Designing a minibinder against an actinomycete phosphopantetheine-binding protein

A methionine lay at the heart of this site on a phosphopantetheine-binding protein from Actinomycetes, with hydrophobic neighbours around it and several arginines nearby. All structures and binding effects described here were computed, not measured.

Target: MDGTTSTAGNAGTDHNAGAGGTAGTAGPAPAPAPPTSADLRASVSAMIGTPPGEIAGDANLVLLGLGSLEMMRLVNRWRRQGLAIEFRDLAAEPTIDAWTERLASAGAKGSPGAKR

Starting 76-residue binder: SINYEKLSYSELVDIFLDYIKEFIRKFRNGKMSKERRKEIVEKAREVFNYIEKSDEADKYFLKALKSELEEIEKLA

Backbone model:
């Protein structure tokens, strides 16, 4: 019924509950490369539901349904990643093409040589 | 209770935006009591006060955040 012989398997069980514990609390890591236009299309698609391939680079993202709350979240996310980006600049020209150029500029500012 | 003094600027902004989104979503669905509306507004306002004190917040961004808070205050 209980078939349970004394099992000494507890030793050596490595249930590392903290194995994924580096999320967001690690020390300053080098910033990853700035988002590409493909990354931006994916992020916008996730927020408004439009397939990434249907988002033209010069389409007004606000007219496609990207609201101010979504834009504020993106700014907050990118600033957390170390990109010097301003909400005002993204809101003034809300297109994939403009944002791609802005973010590339923000990532290159100062020194892209952090990966020596 | 949440100790907002210990949170980073970006965490405060995310928490604020979560309260705004929760209010808007639930208000549109008609599933929120008057007491719950006021509670969410009070929590959003409290977080906003901490965001406003931060040196990381620029004037245009604060204006946009405050506009969202004022909208839900009108609806509560």
């Amino acid at each position: 019924m209980d078939g349970t012989t004394s099992t000494a398997g507890n030793a050596g069980t490595d249930h590392n509950a903290g194995a994924g514990g580096t999320a967001g609390t690690a020390g300053p890591a080098p910033a990853p490369a700035p988002p590409t236009s493909a990354d931006l299309r994916a992020s916008v698609s996730a927020m408004i539901g439009t397939p990434p391939g249907e988002i033209a680079g010069d389409a007004n993202l606000v007219l496609l349904g990207l609201g101010s709350l979504e834009m504020m979240r993106l700014v907050n996310r990118w600033r957390r990643q170390g990109l010097a980006i301003e909400f005002r600049d993204l809101a003034a020209e809300p297109t994939i093409d403009a944002w791609t150029e802005r973010l590339a500029s923000a990532g290159a500012k100062g020194s892209p040589g952090a990966k020596r | 209770s949440i100790n907002y003094e210990k949170l980073s600027y970006s965490e405060l902004v995310d928490i604020f935006l979560d309260y705004i989104k929760e209010f808007i979503r639930k208000f549109r669905n008609g599933k929120m009591s008057k007491e719950r509306r006021k509670e969410i507004v009070e929590k959003a306002r409290e977080v906003f006060n901490y965001i406003e004190k931060s040196d990381e917040a620029d004037k245009y961004f604060l204006k946009a955040l405050k506009s969202e808070l004022e909208e839900i205050e009108k609806l509560a």

The binder covered that methionine, target M72, with helices 1 and 3, while acidic side chains on helix 1 met target R73 and R80. Each trial made substitutions in the template, meaning the best binder so far.

1. D58→E lengthened a loop aspartate that formed a salt bridge with target R79. For this variant, the interface was predicted to bind better, and it became the template. E58 gave up the bridge and lay against target E86, close to a like charge, so the contacts did not explain the gain.

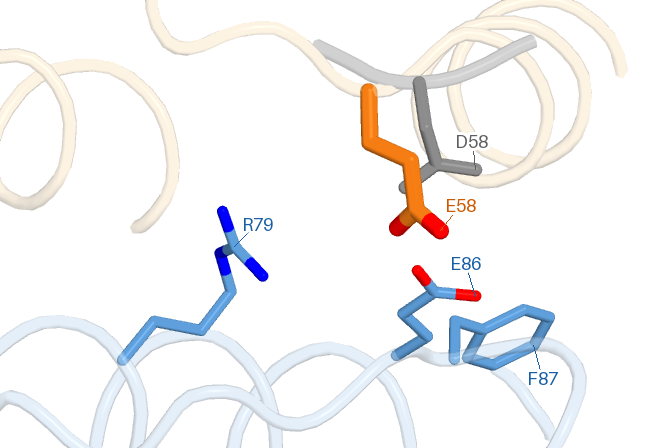
D58→E near target R79, E86 and F87, with the old side chain gray, the new one orange and target residues blue. Only one of the repeated predictions is pictured each time, with dashes for its possible hydrogen bonds; only those that persist from model to model count as bonds in the text.

2. E56→F + E68→K replaced a loop glutamate that grazed target R79 and a helix 3 glutamate that hydrogen-bonded to target S68 and rested on L69 and M72. Swapped into the template, the pair severely impaired predicted binding. K68 kept those contacts, F56 met target K115, and binder Y60 left target F87. Removing two acids near an arginine-rich surface may have hurt, but neither substitution was isolated.

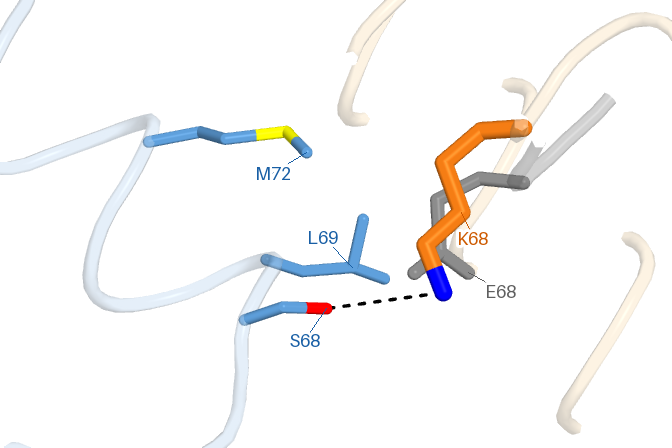
E68→K beside target S68, L69 and M72.

3. F61→D put an acid in place of the helix 3 ring nestled against target M72, V75 and F87. The variant was predicted to engage the target far less strongly than the template did. No reliable binding arrangement emerged, probably because a small, charged side chain could not cover that hydrophobic patch.

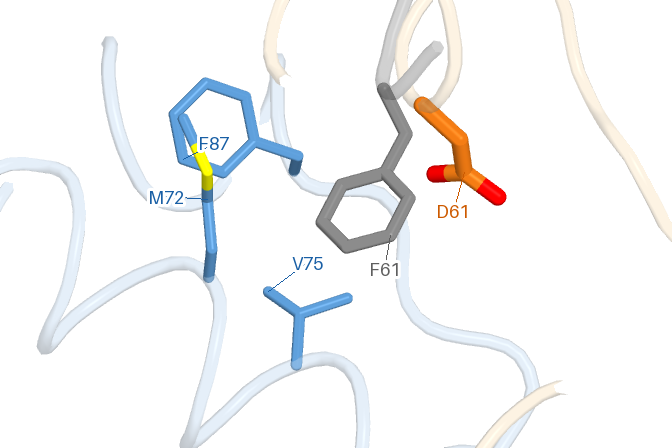
F61→D laid onto the earlier pose, with target M72, V75 and F87.

4. V13→T + E58→K changed a helix 1 valine touching target N76 and the loop glutamate beside target E86. With both swapped in, the design ended up a much weaker binder in the prediction. Its placement was too uncertain to read contacts from, so the damage could not be assigned to either the added polarity or the charge reversal.

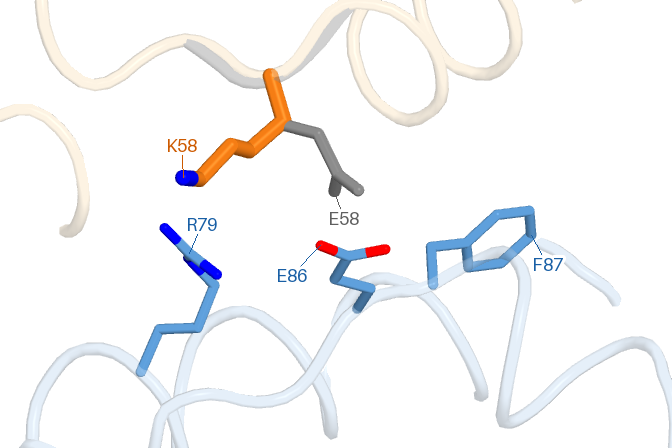
E58→K laid onto the earlier pose, with target R79, E86 and F87.

5. V13→R changed only the valine against target N76. For this variant, the modelled interface bound far worse, and no dependable pose was found. A long, positive side chain likely crowded a snug position while facing repulsion from target R73 and R80.

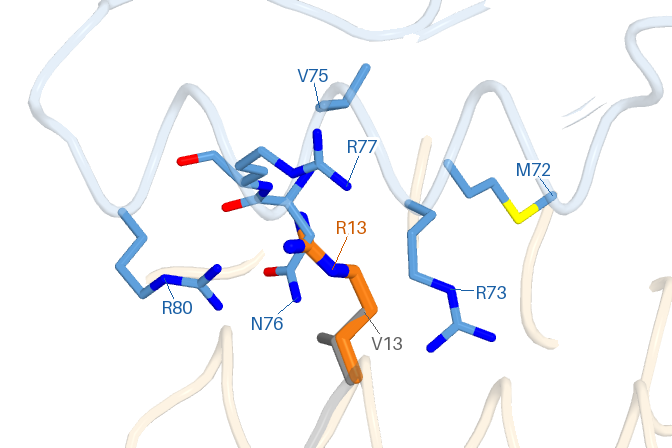
V13→R laid onto the earlier pose, with target residues including R73, N76 and R80.

6. E11→D + F61→Y shortened a helix 1 glutamate with no lasting target contact and added a hydroxyl to the ring on target M72, V75 and F87. Swapped into the template, the pair boosted predicted binding, and both were carried forward alongside E58. D11 formed a salt bridge with target R80, while Y61 kept the ring's packing and hydrogen-bonded to the backbone of target M72. Binder Y9 also settled against target R79, and binder S10 gained hydrogen bonds to target N76 and R80. Either substitution, or both, could have supplied the benefit.

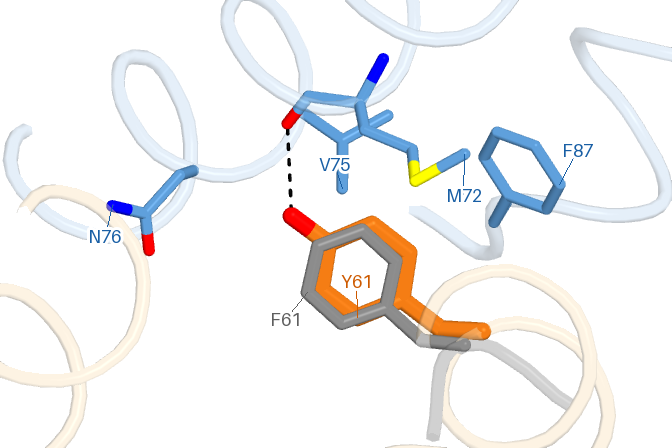
F61→Y among target M72, V75, N76 and F87.

7. R25→T + E42→S altered residues in helices 1 and 2, neither in steady contact with the target. The variant was predicted to engage the target less strongly than the template did. The new residues made no steady contact either, but binder Y9 and E56 lost hold of target R79. Any effect was presumably indirect, perhaps because threonine and serine favor helices less.

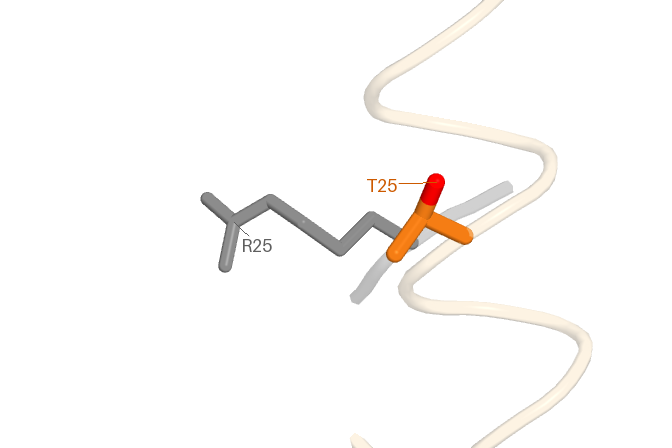
R25→T, with no target residue near enough to draw.

8. E56→K reversed the charge of a loop residue that by then held target R79 through a salt bridge and a backbone hydrogen bond. With lysine swapped in, the design ended up a weaker predicted binder. K56 only brushed the arginine, and binder Y9 lost contact with it. Binder E58 picked up a bridge to it, apparently without making up for the missing acid.

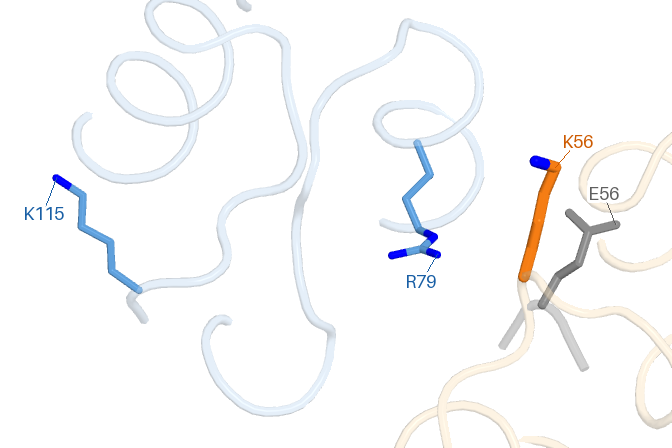
E56→K with target R79 and K115.

9. L17→I + A64→D changed a helix 1 leucine lying on target M72 and R73 and a helix 3 alanine against target F87. For this variant, the computed interface bound far worse. The binder shifted: I17 added target L69 to its contacts, D64 lay against target S68 and M72, and binder S10 lost contacts with target N76 and R80. A charge pushed into the hydrophobic patch was a plausible cause, though isoleucine's branching could also have contributed.

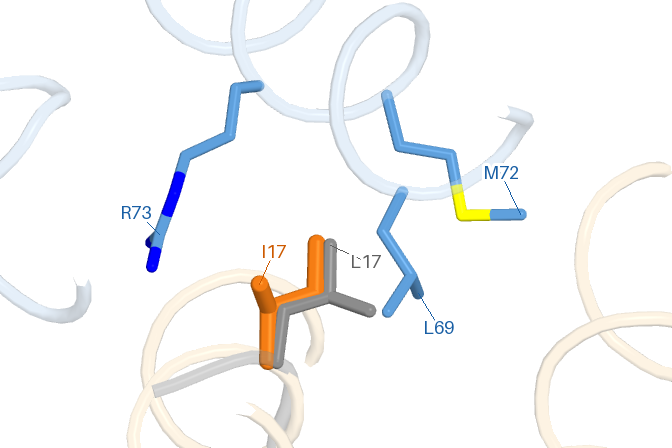
L17→I with target L69, M72 and R73, the old binder laid onto the new pose.

10. D18→W replaced a helix 1 aspartate that formed a salt bridge with target R73. Placed in the template, it sharply impaired predicted binding. The binder moved, W18 merely skimmed target T5, and binder D14 lost its backbone hydrogen bond to target R73. The aspartate had probably helped hold helix 1 in register, which the bulky neutral ring could not do.

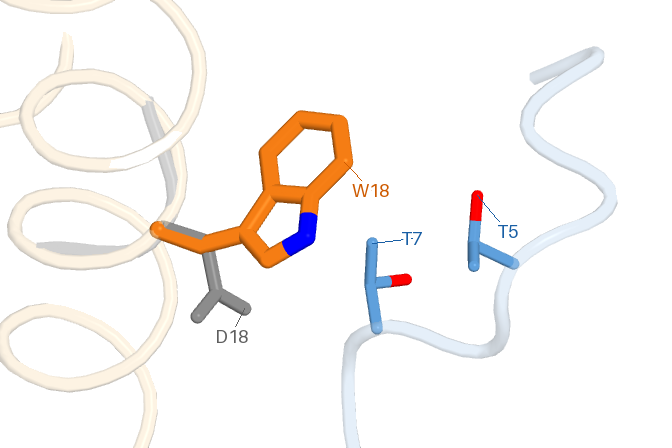
D18→W with target T5 and T7, the old binder laid onto the new pose.

11. D11→E + D18→T changed the aspartates paired with target R80 and R73, respectively. The variant was expected to engage the target far less strongly than the template did, and it had no trustworthy pose. Since earlier templates had docked with E11, suspicion fell mainly on losing the charge at position 18, though this pair could not prove it.

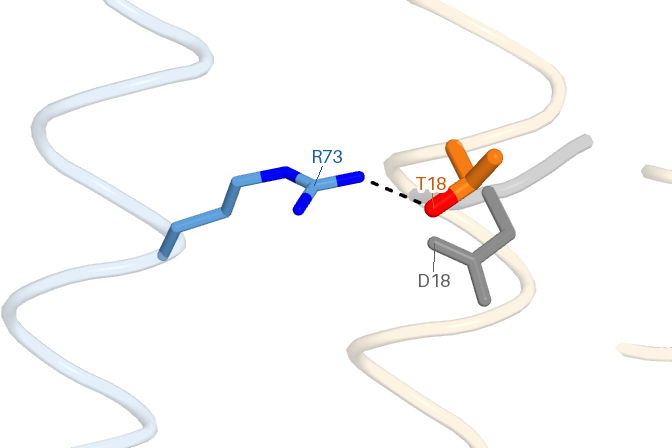
D18→T with target R73.

12. V41→A + E71→K changed positions in helices 2 and 3 that lacked persistent target contacts. With these swapped in, the design ended up a weaker binder in the model. Neither new residue took up a contact, but target R79 traded its salt bridge from binder E56 to E58 and lost binder Y9. The contacts offered no direct explanation for that rearrangement.

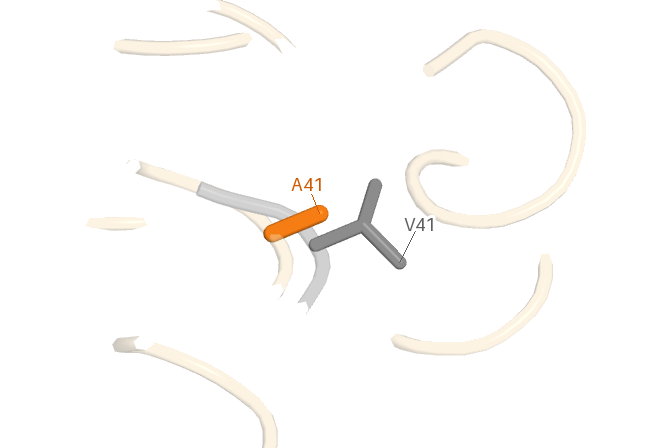
V41→A, with no target residue within drawing range.

13. K21→T + S54→N replaced a helix 1 lysine that lightly touched target L69 and R73 and a helix 2 serine with no stable target contact. For this variant, the interface was predicted to bind worse. T21 and the backbone of binder L17 hydrogen-bonded to target R73, while binder D14 lost its salt bridge and backbone hydrogen bond to that arginine. N54 stayed off the target. This trial alone could not separate the two substitutions.

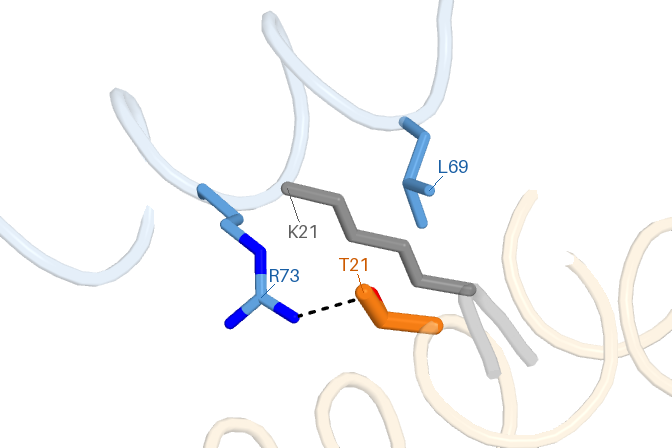
K21→T beside target L69 and R73.

14. I15→T + R28→K changed two helix 1 residues with no regular target contact. Swapped into the template, they left predicted binding about the same and were not kept. Neither new side chain engaged the target, which probably explained the tolerance.

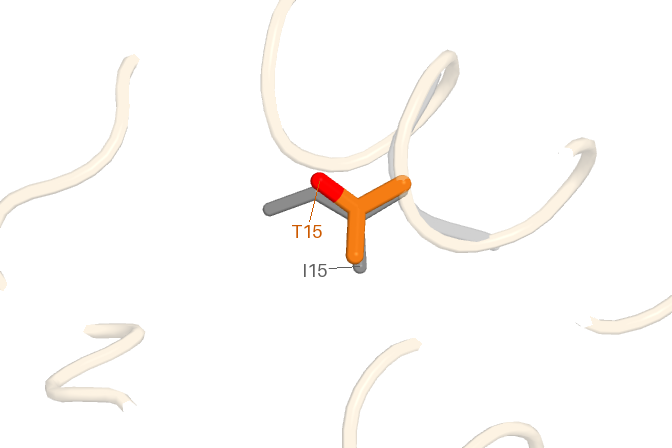
I15→T, with no target residue close enough to show.

15. K21→T + L65→M changed the lysine near target L69 and R73 again, along with a helix 3 leucine that just reached target M72. The variant was predicted to engage the target about as strongly as the template did, so the template stayed. M65 packed against target M72, and the bonds around target R73 rearranged as in trial 13. That rearrangement therefore did not always bring a net loss: M65 may have offset it, or S54→N may have caused the earlier drop.

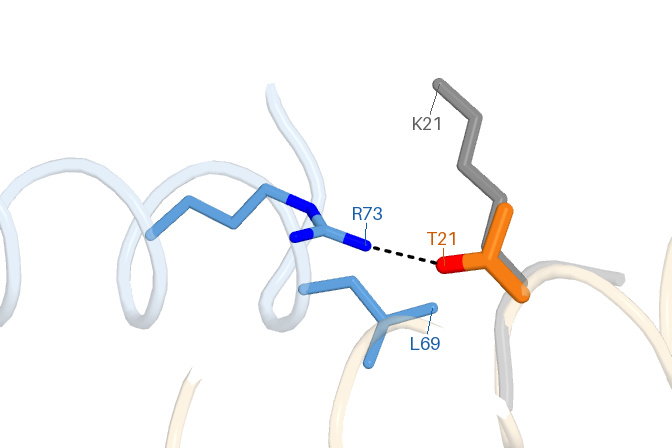
K21→T with target L69 and R73.

16. Y61→D removed the ring that covered target M72, V75 and F87 and hydrogen-bonded to the methionine's backbone. With aspartate swapped in, the design ended up a far weaker predicted binder. D61 made hydrogen bonds with target N76 and the backbone of target F87, but the packing vanished and binder S10 lost its bonds to target N76. As in trial 3, an acid seemed unable to stand in for the aromatic surface.

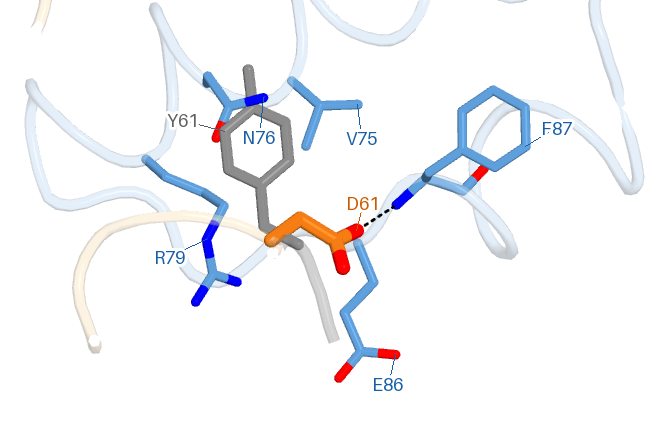
Y61→D with target residues including V75, N76 and F87, the old binder laid onto the new pose.

17. I40→L + D55→P changed a helix 2 residue and a loop residue, neither steadily touching the target. For this variant, the modelled interface bound worse. Both positions stayed out of contact, but binder Y9 and E56 let go of target R79, which paired with binder E58 instead. Proline may have restricted the loop beside E56, although an effect of L40 could not be excluded.

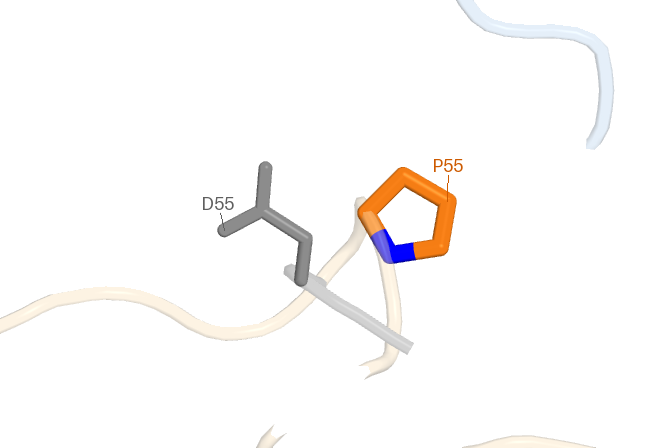
D55→P, the old binder laid onto the new pose, with no target residue near enough to draw.

The best design overall came from trial 6 and carried E11→D + D58→E + F61→Y: SINYEKLSYSDLVDIFLDYIKEFIRKFRNGKMSKERRKEIVEKAREVFNYIEKSDEAEKYYLKALKSELEEIEKLA

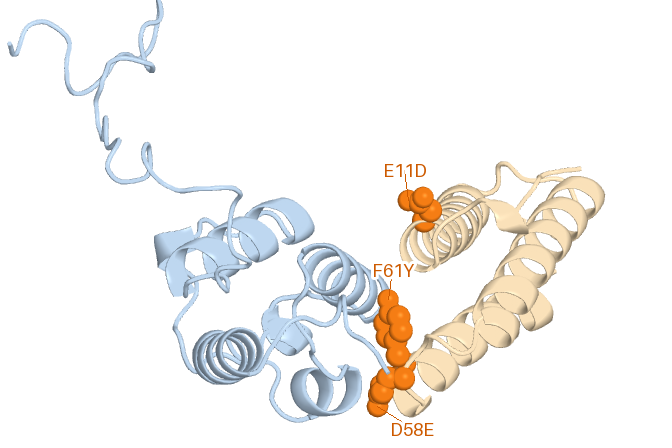
The final complex, with the target pale blue, the binder pale orange and side chains that differ from the start as orange spheres.

The predictions favored a hydrophobic centre bordered by acids. At the centre, binder position 61 called for an aromatic ring over target M72, V75 and F87, with tyrosine adding a hydrogen bond to the target backbone. Binder V13, L17, I20 and A64 supplied the surrounding nonpolar packing. At the border, binder D11, D14 and D18 paired with target R80 and R73, binder E56 held target R79, and binder E68 hydrogen-bonded to target S68. Glutamate was preferred to aspartate at binder position 58, for unclear reasons.

The predictions argued most directly against aspartate at binder position 61, arginine at 13, tryptophan at 18 and lysine at 56. Paired substitutions also cast doubt on threonine at 18, aspartate at 64 and lysine at 68. Positions outside the interface deserved care too, since several changes there weakened predicted binding while breaking the salt bridge between binder E56 and target R79.